Student: How does a binder grip a site that mixes greasy helix side chains, charged groups and a loop offering mostly backbone? The target is holo-[acyl-carrier-protein] synthase from Micrococcales, and the binder is a nanobody.

Target sequence: MIRGIGIDVVNIERFAETIRRTPALVGRLFTAKESEGLTARSLAARFAAKEALAKALGAPGGLAWHDAVIEGGRGEPPVIRLTGTCADRAAQLGATRWHVSLTHDEPVAQAVVILEG

Starting nanobody: QVQLVESGGGLVQAGGSLRLSCAASERTPSINTMGWFRQAPGKEREFVAAINWINGSTDYADSVKGRFTISRDNNKNTISLQMNSLKPEDTAVYYCAATSAAMGGSDLEVYRHWGQGTQVTVSS

Structure prediction before any mutation:
């Protein structure tokens, strides 16, 4: 049974300008391992994934950026690992599995998240 | 293009109350969170309160918790900040802000739309 669906679209150039202006934001949005070696385009897609996840979880207050970690995507399908605030909310919704898909084609990056359980 | 307009600021004695309002020119599909920030003279802008526009979940700075209440009126595209038990330390310019972010509503760096601000002065 689908427990939640979320989608988000991010303008790549706008996102790149934001992190250029405020480099510390990268560490607030992503763990160091999550962001290592990634371009602004790849980070924009992963930001879209975190926002899509938040929407699939019903956009409750108090979700933490680092509790939703995007892994893979360099030759392997991306996955989201949930911990803490995000895992707790997924359990409240009865979600036991989740799926993410990322894409980008200038000028946008997009993500969709589906929660199952 | 969303425009944010604050109102309701003014001069009030300590212990008094004020209610701020913020009208958005339109609600775009991308806006998820609205909030209030404040900046006192010589200080950095700081978070006050935020509300998720979709589900109504709220968050407050510790310094205002229990005294301030943020609310929304989706029919009028407004948020409000009820400020009770005001202290001289609450004196600041109060800014309304909006973001597409569903997370991190206390983080001023994620807010892209800002009002011009309204002055609140709390006298002893």
């Amino acid at each position: 049974m689908i427990r939640g669906i979320g989608i988000d679209v991010v303008n790549i150039e706008r996102f790149a300008e934001t992190i250029r202006r405020t480099p510390a934001l990268v560490g607030r949005l992503f763990t160091a391992k999550e962001s290592e070696g990634l371009t602004a385009r790849s980070l924009a897609a992963r930001f879209a994934a975190k926002e899509a996840l938040a929407k699939a979880l019903g956009a409750p207050g108090g979700l933490a950026w680092h509790d939703a970690v995007i892994e893979g995507g360099r030759g392997e399908p991306p996955v989201i690992r949930l911990t803490g605030t995000c895992a707790d909310r997924a359990a409240q919704l009865g979600a036991t599995r989740w799926h993410v898909s990322l894409t980008h084609d200038e000028p946008v990056a997009q993500a969709v998240v589906i929660l199952e359980g | 293009q969303v425009q944010l307009v604050e109102s309701g600021g003014g001069l009030v004695q300590a212990g008094g109350s004020l209610r701020l309002s913020c009208a958005a020119s339109e609600r775009t599909p991308s806006i998820n969170t609205m909030g209030w920030f404040r900046q006192a003279p010589g200080k950095e802008r700081e978070f006050v309160a935020a509300i998720n526009w979709i589900n109504g979940s709220t968050d407050y700075a510790d310094s205002v918790k229990g005294r301030f209440t943020i609310s929304r009126d989706n029919n009028k595209n407004t948020i409000s900040l009820q400020m009770n038990s005001l202290k001289p330390e609450d004196t600041a310019v109060y800014y309304c802000a909006a973001t597409s972010a569903a997370m991190g509503g206390s983080d001023l760096e994620v807010y892209r739309h800002w009002g011009q601000g309204t002055q609140v002065t709390v006298s002893s």

Tutor: It has to cover nonpolar surface while finding partners for the polar groups it buries. All structures and outcomes here are computed predictions, and real binding may differ. Numbering runs sequentially along each chain, without an antibody scheme. The nanobody starts with Asn55 in CDR2 hydrogen-bonded to the target's loop, and Met103 in CDR3 against target Ala54, Leu63 and Trp65. Each step is compared with the current lead, the best design so far.

Student: What do the binder replacements p.Ser57Ala + p.Gly105Leu do?

Tutor: They are favored by the calculation and carried forward. In CDR2, Ala57 rests on target Pro60, which serine only grazed. CDR3 position 105 has no steady contact before or after. Better packing on the proline may help, but neither replacement is isolated.

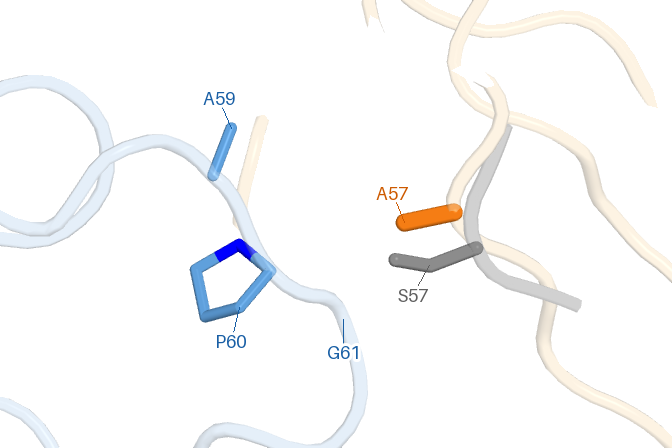
Binder p.Ser57Ala beside target Ala59, Pro60 and Gly61, with the old side chain gray, the new orange and target residues blue. Only one of the repeated predictions is pictured each time, with dashes for its possible hydrogen bonds; the text goes by what most predictions agree on, which may be fewer bonds.

Student: And p.Ala101Asn + p.Ala102Gln?

Tutor: The pair is disfavored and dropped. In CDR3, Asn101 presses closer to target Glu51, while Gln102 trades target Ala59 for Lys55. Stripping water from two amides may cost more than these contacts return.

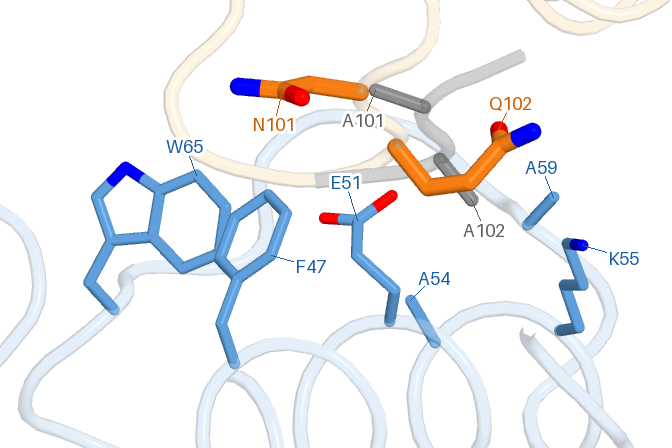
Binder p.Ala101Asn + p.Ala102Gln near target Glu51, Ala54 and Lys55.

Student: What about p.Asp59Tyr + p.Ala102Val?

Tutor: This is predicted to be advantageous and becomes the current lead. Binder Tyr59 lies against target Gly61 and Gly62, replacing a hydrogen bond to the latter. Val102 keeps alanine's contacts with more nonpolar bulk, and binder Gly104 gains a backbone hydrogen bond with target Leu63. The credit cannot be divided here.

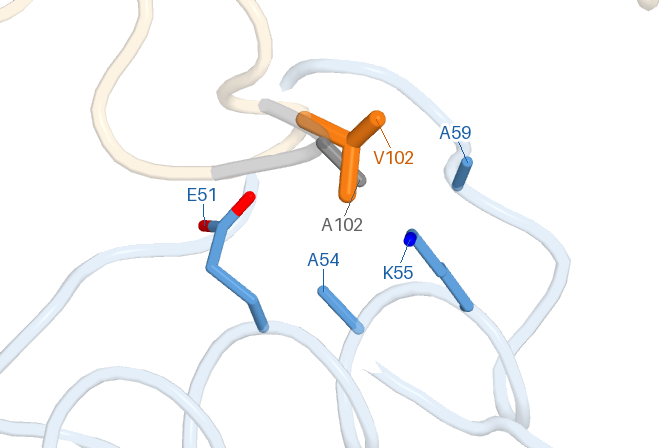
Binder p.Ala102Val with target Glu51, Ala54, Lys55 and Ala59.

Student: How does p.Tyr59Leu + p.Gly104Phe fare?

Tutor: The calculation disfavors it, so the lead stands. Leu59 loses most of tyrosine's contact with the target loop. Phe104 reaches target Leu29, Phe47 and Trp65 but gives up the backbone bond to Leu63. Either loss could matter.

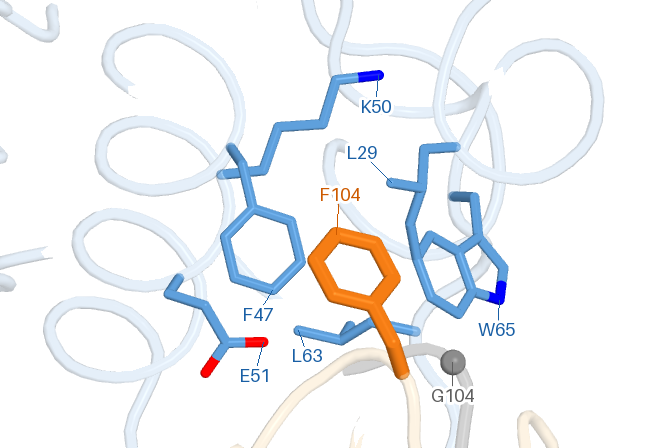
Binder p.Gly104Phe among target Leu29, Phe47, Leu63 and Trp65.

Student: What follows from p.Asp107Val?

Tutor: It is favored and kept. In CDR3, aspartate had a salt bridge to target Arg28 and a hydrogen bond to Trp65; valine simply leans on that arginine. Binder Glu109 now lies against it too, and binder Asn52 bonds to target Ala59. Perhaps the aspartate's bonds did not repay partly burying its charge.

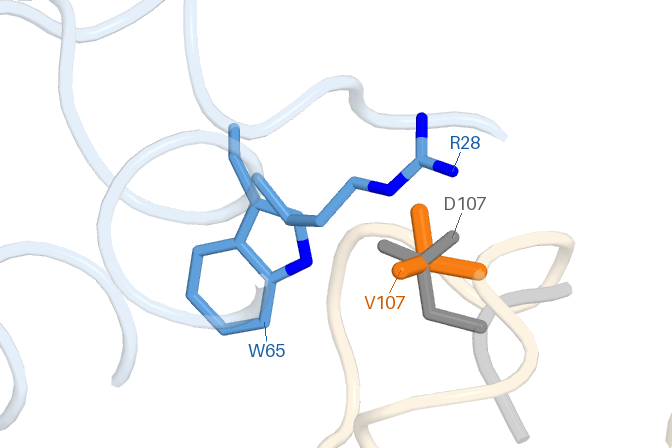
Binder p.Asp107Val beside target Arg28 and Trp65.

Student: And p.Met103Ile + p.Val107Ile?

Tutor: That is predicted to be very damaging and is discarded. Ile107 adds target Leu25, but Ile103 exchanges target Lys50 and Ala64 for Glu51, and binder Gly104 loses its backbone bond. A branched residue may fit worse than flexible methionine, though both replacements could contribute.

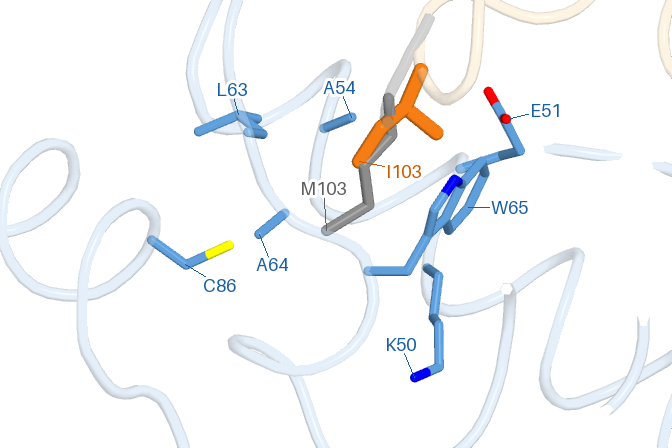
Binder p.Met103Ile among target Lys50, Ala54, Leu63 and Trp65.

Student: What does p.Asn52Arg do?

Tutor: It is disfavored, so Asn52 stays. Arginine in this CDR2 position keeps the hydrogen bond to target Ala59's backbone and adds packing there. The contacts do not explain the decline.

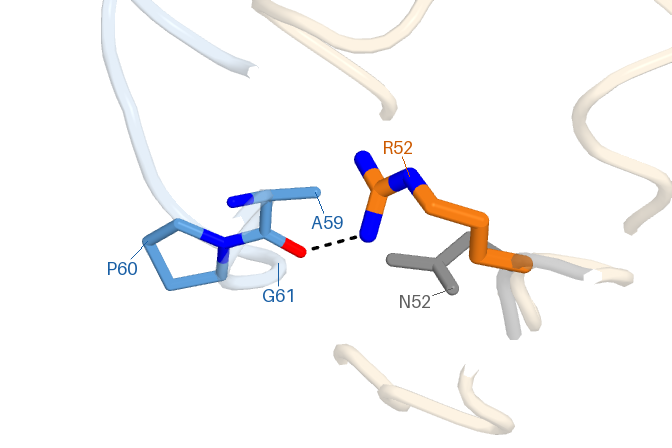
Binder p.Asn52Arg beside target Ala59, Pro60 and Gly61.

Student: And p.Asn52Phe + p.Arg112Lys?

Tutor: The calculation strongly disfavors them, and neither is kept. Phe52 covers target Ala59 through Gly61 without asparagine's hydrogen bond, and binder Ala57 leaves target Pro60. In CDR3, Lys112 only brushes target Arg14, where arginine sat closely despite their like charges. The ring may crowd the loop, but its effect is not isolated.

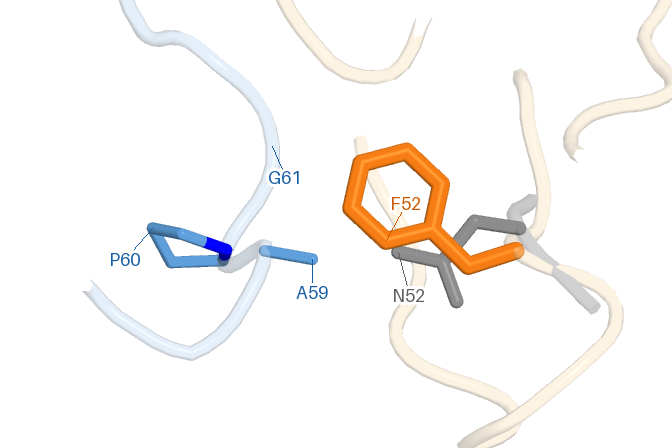
Binder p.Asn52Phe beside target Ala59, Pro60 and Gly61.

Student: What happens with p.Gly104Leu + p.Leu105Val?

Tutor: They are predicted to be severely damaging, leaving the lead unchanged. Leu104 meets target Leu29, Phe47 and Trp65, and its backbone bond switches from target Leu63 to Glu51. Val105 loses leucine's contact with target Gly61. The whole binder shifts, which may outweigh the added packing.

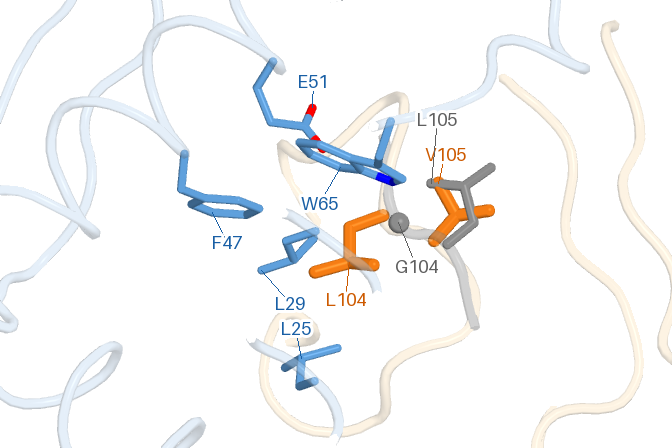
Binder p.Gly104Leu + p.Leu105Val near target Leu29, Phe47 and Trp65, with the old binder overlaid on the new pose.

Student: How about p.Met103Val?

Tutor: It is strongly disfavored, so methionine stays. Valine touches target Glu51 and Trp65 but gives up Lys50, Ala54, Leu63 and Ala64, and binder Gly104 loses its backbone bond. Together with the isoleucine step, this suggests a need for a long, unbranched side chain.

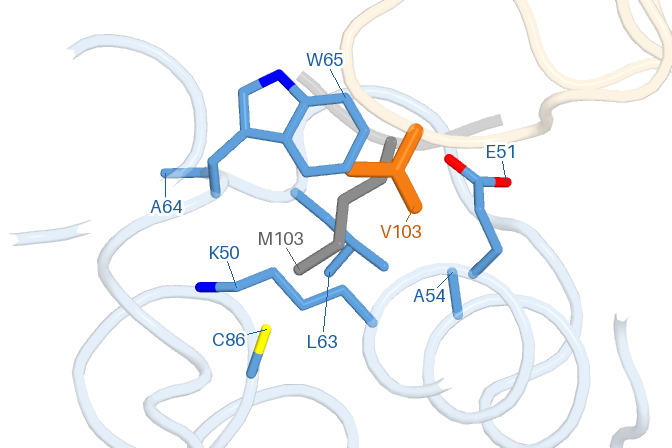
Binder p.Met103Val among target Lys50, Ala54, Leu63 and Trp65.

Student: And p.Gly104Phe alone?

Tutor: It is predicted to be tolerated, with no clear change, and is not adopted. The ring contacts target Leu29, Phe47 and Trp65, while the backbone bond moves from target Leu63 to Glu51. Gains and losses seem to cancel, which points to p.Tyr59Leu in the earlier pair, although the lead has since changed.

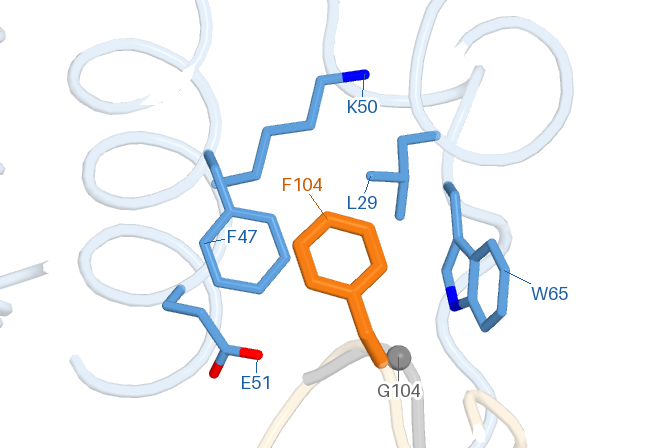
Binder p.Gly104Phe near target Leu29, Phe47 and Trp65, with the old binder overlaid on the new pose.

Student: What about p.Tyr59Asn?

Tutor: The calculation is indifferent, and tyrosine remains. Where the ring covered target Gly61 and Gly62, asparagine touches Gly61 and bonds to its backbone, apparently an even trade.

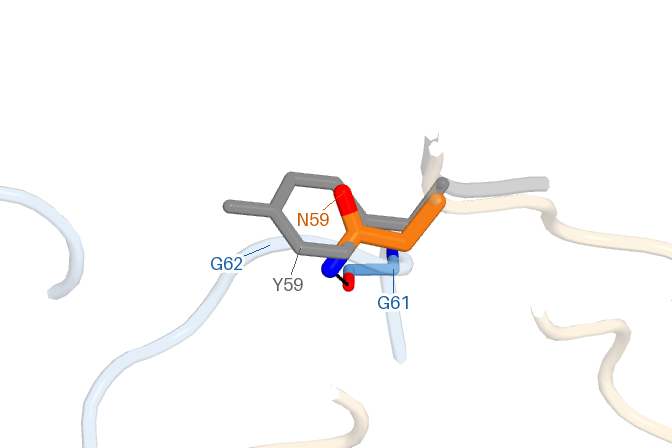
Binder p.Tyr59Asn beside target Gly61 and Gly62.

Student: How does p.Ala57Gly + p.Ala101Met turn out?

Tutor: It is heavily disfavored and set aside. Met101 reaches beyond target Trp65 to Phe47 and Glu51, but binder Val110 loses that tryptophan, and Gly57 scarcely meets target Pro60. Crowding in CDR3 or a looser CDR2 could be responsible.

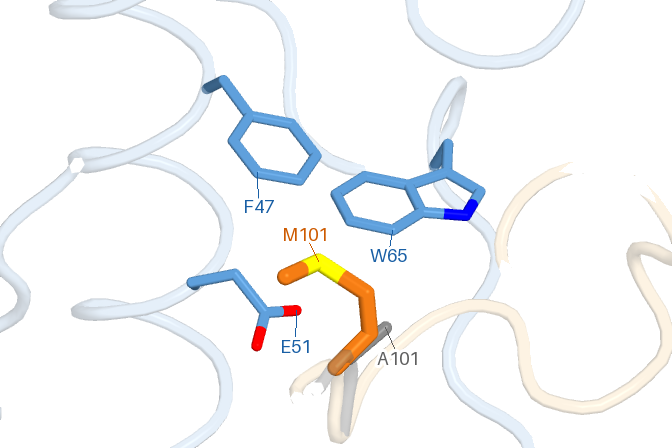
Binder p.Ala101Met with target Phe47, Glu51 and Trp65.

Student: And p.Glu109Ile?

Tutor: This is predicted to be damaging and is not kept. Isoleucine in this CDR3 position adds target Ala24 and Leu25 but forfeits the salt bridge to Arg28. Binder Asn52 and Val110 also lose contacts, and the new packing apparently fails to compensate.

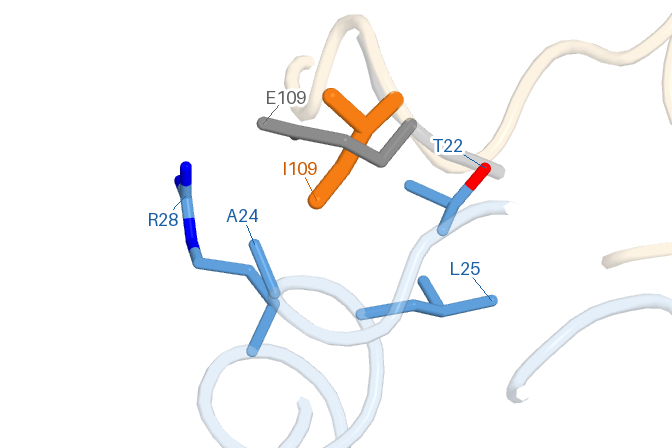
Binder p.Glu109Ile near target Thr22, Ala24, Leu25 and Arg28.

Student: What does p.Tyr59Asp + p.Glu109Gly give?

Tutor: A design favored by the calculation, which becomes the current lead. The restored Asp59 only skims target Gly62, and Gly109 gives up target Thr22 and Arg28. However, the backbones of binder Met103 and Gly104 gain bonds to target Glu51 and Trp65, respectively. Glycine may let CDR3 settle as isoleucine cannot, though it is not isolated. The salt bridge, at least, appears dispensable.

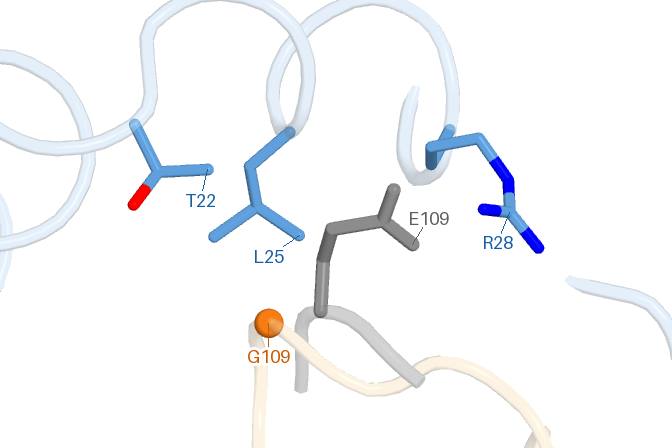
Binder p.Glu109Gly near target Thr22, Leu25 and Arg28.

Student: And p.Val110Leu?

Tutor: It is predicted to be advantageous and joins the lead. Valine hardly reached target Leu25, Leu29, Phe47 and Trp65, whereas leucine nestles against them. Its extra carbon probably closes the gap between CDR3 and this hydrophobic patch. Binder Met103 also gains a backbone bond with target Leu63.

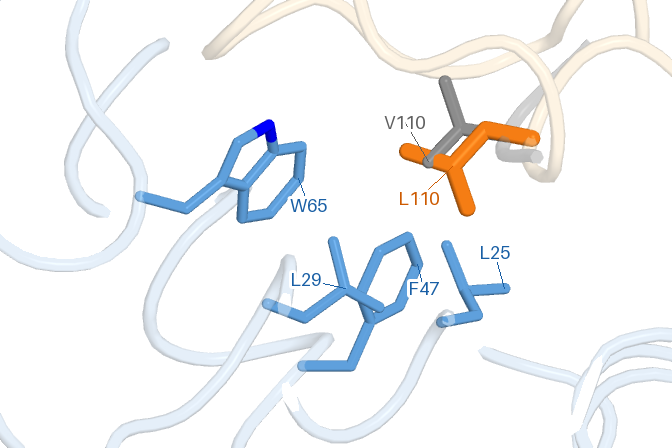
Binder p.Val110Leu among target Leu25, Leu29, Phe47 and Trp65.

Student: What about p.Asp59Gly?

Tutor: It is tolerated without gain, so aspartate stays. Contact with target Gly62 disappears, as do binder Gly104's bonds to target Leu63 and Trp65. The contacts do not explain why this costs so little.

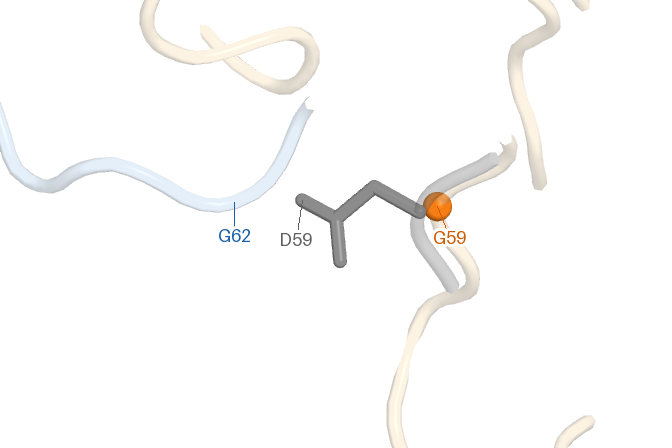
Binder p.Asp59Gly beside target Gly62.

Student: Which design comes out best overall?

Tutor: The one carrying p.Ser57Ala + p.Ala102Val + p.Gly105Leu + p.Asp107Val + p.Glu109Gly + p.Val110Leu. It is strongly favored over the start, with a confidently predicted interface.

Final nanobody: QVQLVESGGGLVQAGGSLRLSCAASERTPSINTMGWFRQAPGKEREFVAAINWINGATDYADSVKGRFTISRDNNKNTISLQMNSLKPEDTAVYYCAATSAVMGLSVLGLYRHWGQGTQVTVSS

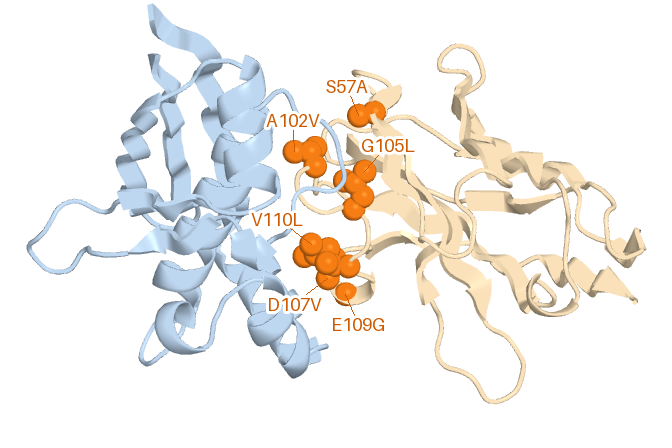
The final complex, with the target pale blue, the binder pale orange and side chains that differ from the start as orange spheres.

Student: So what does this target want from a binder?

Tutor: The predictions favor fitted nonpolar side chains surrounded by hydrogen bonds to backbone. In CDR3, that means long, unbranched Met103 against target Lys50, Ala54, Leu63 and Trp65, and Leu110 reaching the hydrophobic patch around target Phe47. The backbone of binder residues 102 to 104 bonds to target Glu51, Gly62, Leu63 and Trp65, while binder Asn55 holds the backbone of target Gly58 and Ala59.

Valine is preferred to aspartate at binder position 107. Binder Ala57, Val102, Leu105 and Gly109 are supported only as members of pairs, and position 59 accepts several chemistries.

The predictions discourage branched residues at binder position 103, bulky ones at 52 and isoleucine at 109. Pairs that enlarge 101 or put leucine at 104 also fare poorly. Added contact alone is a weak guide, since a larger side chain often comes with lost contacts elsewhere.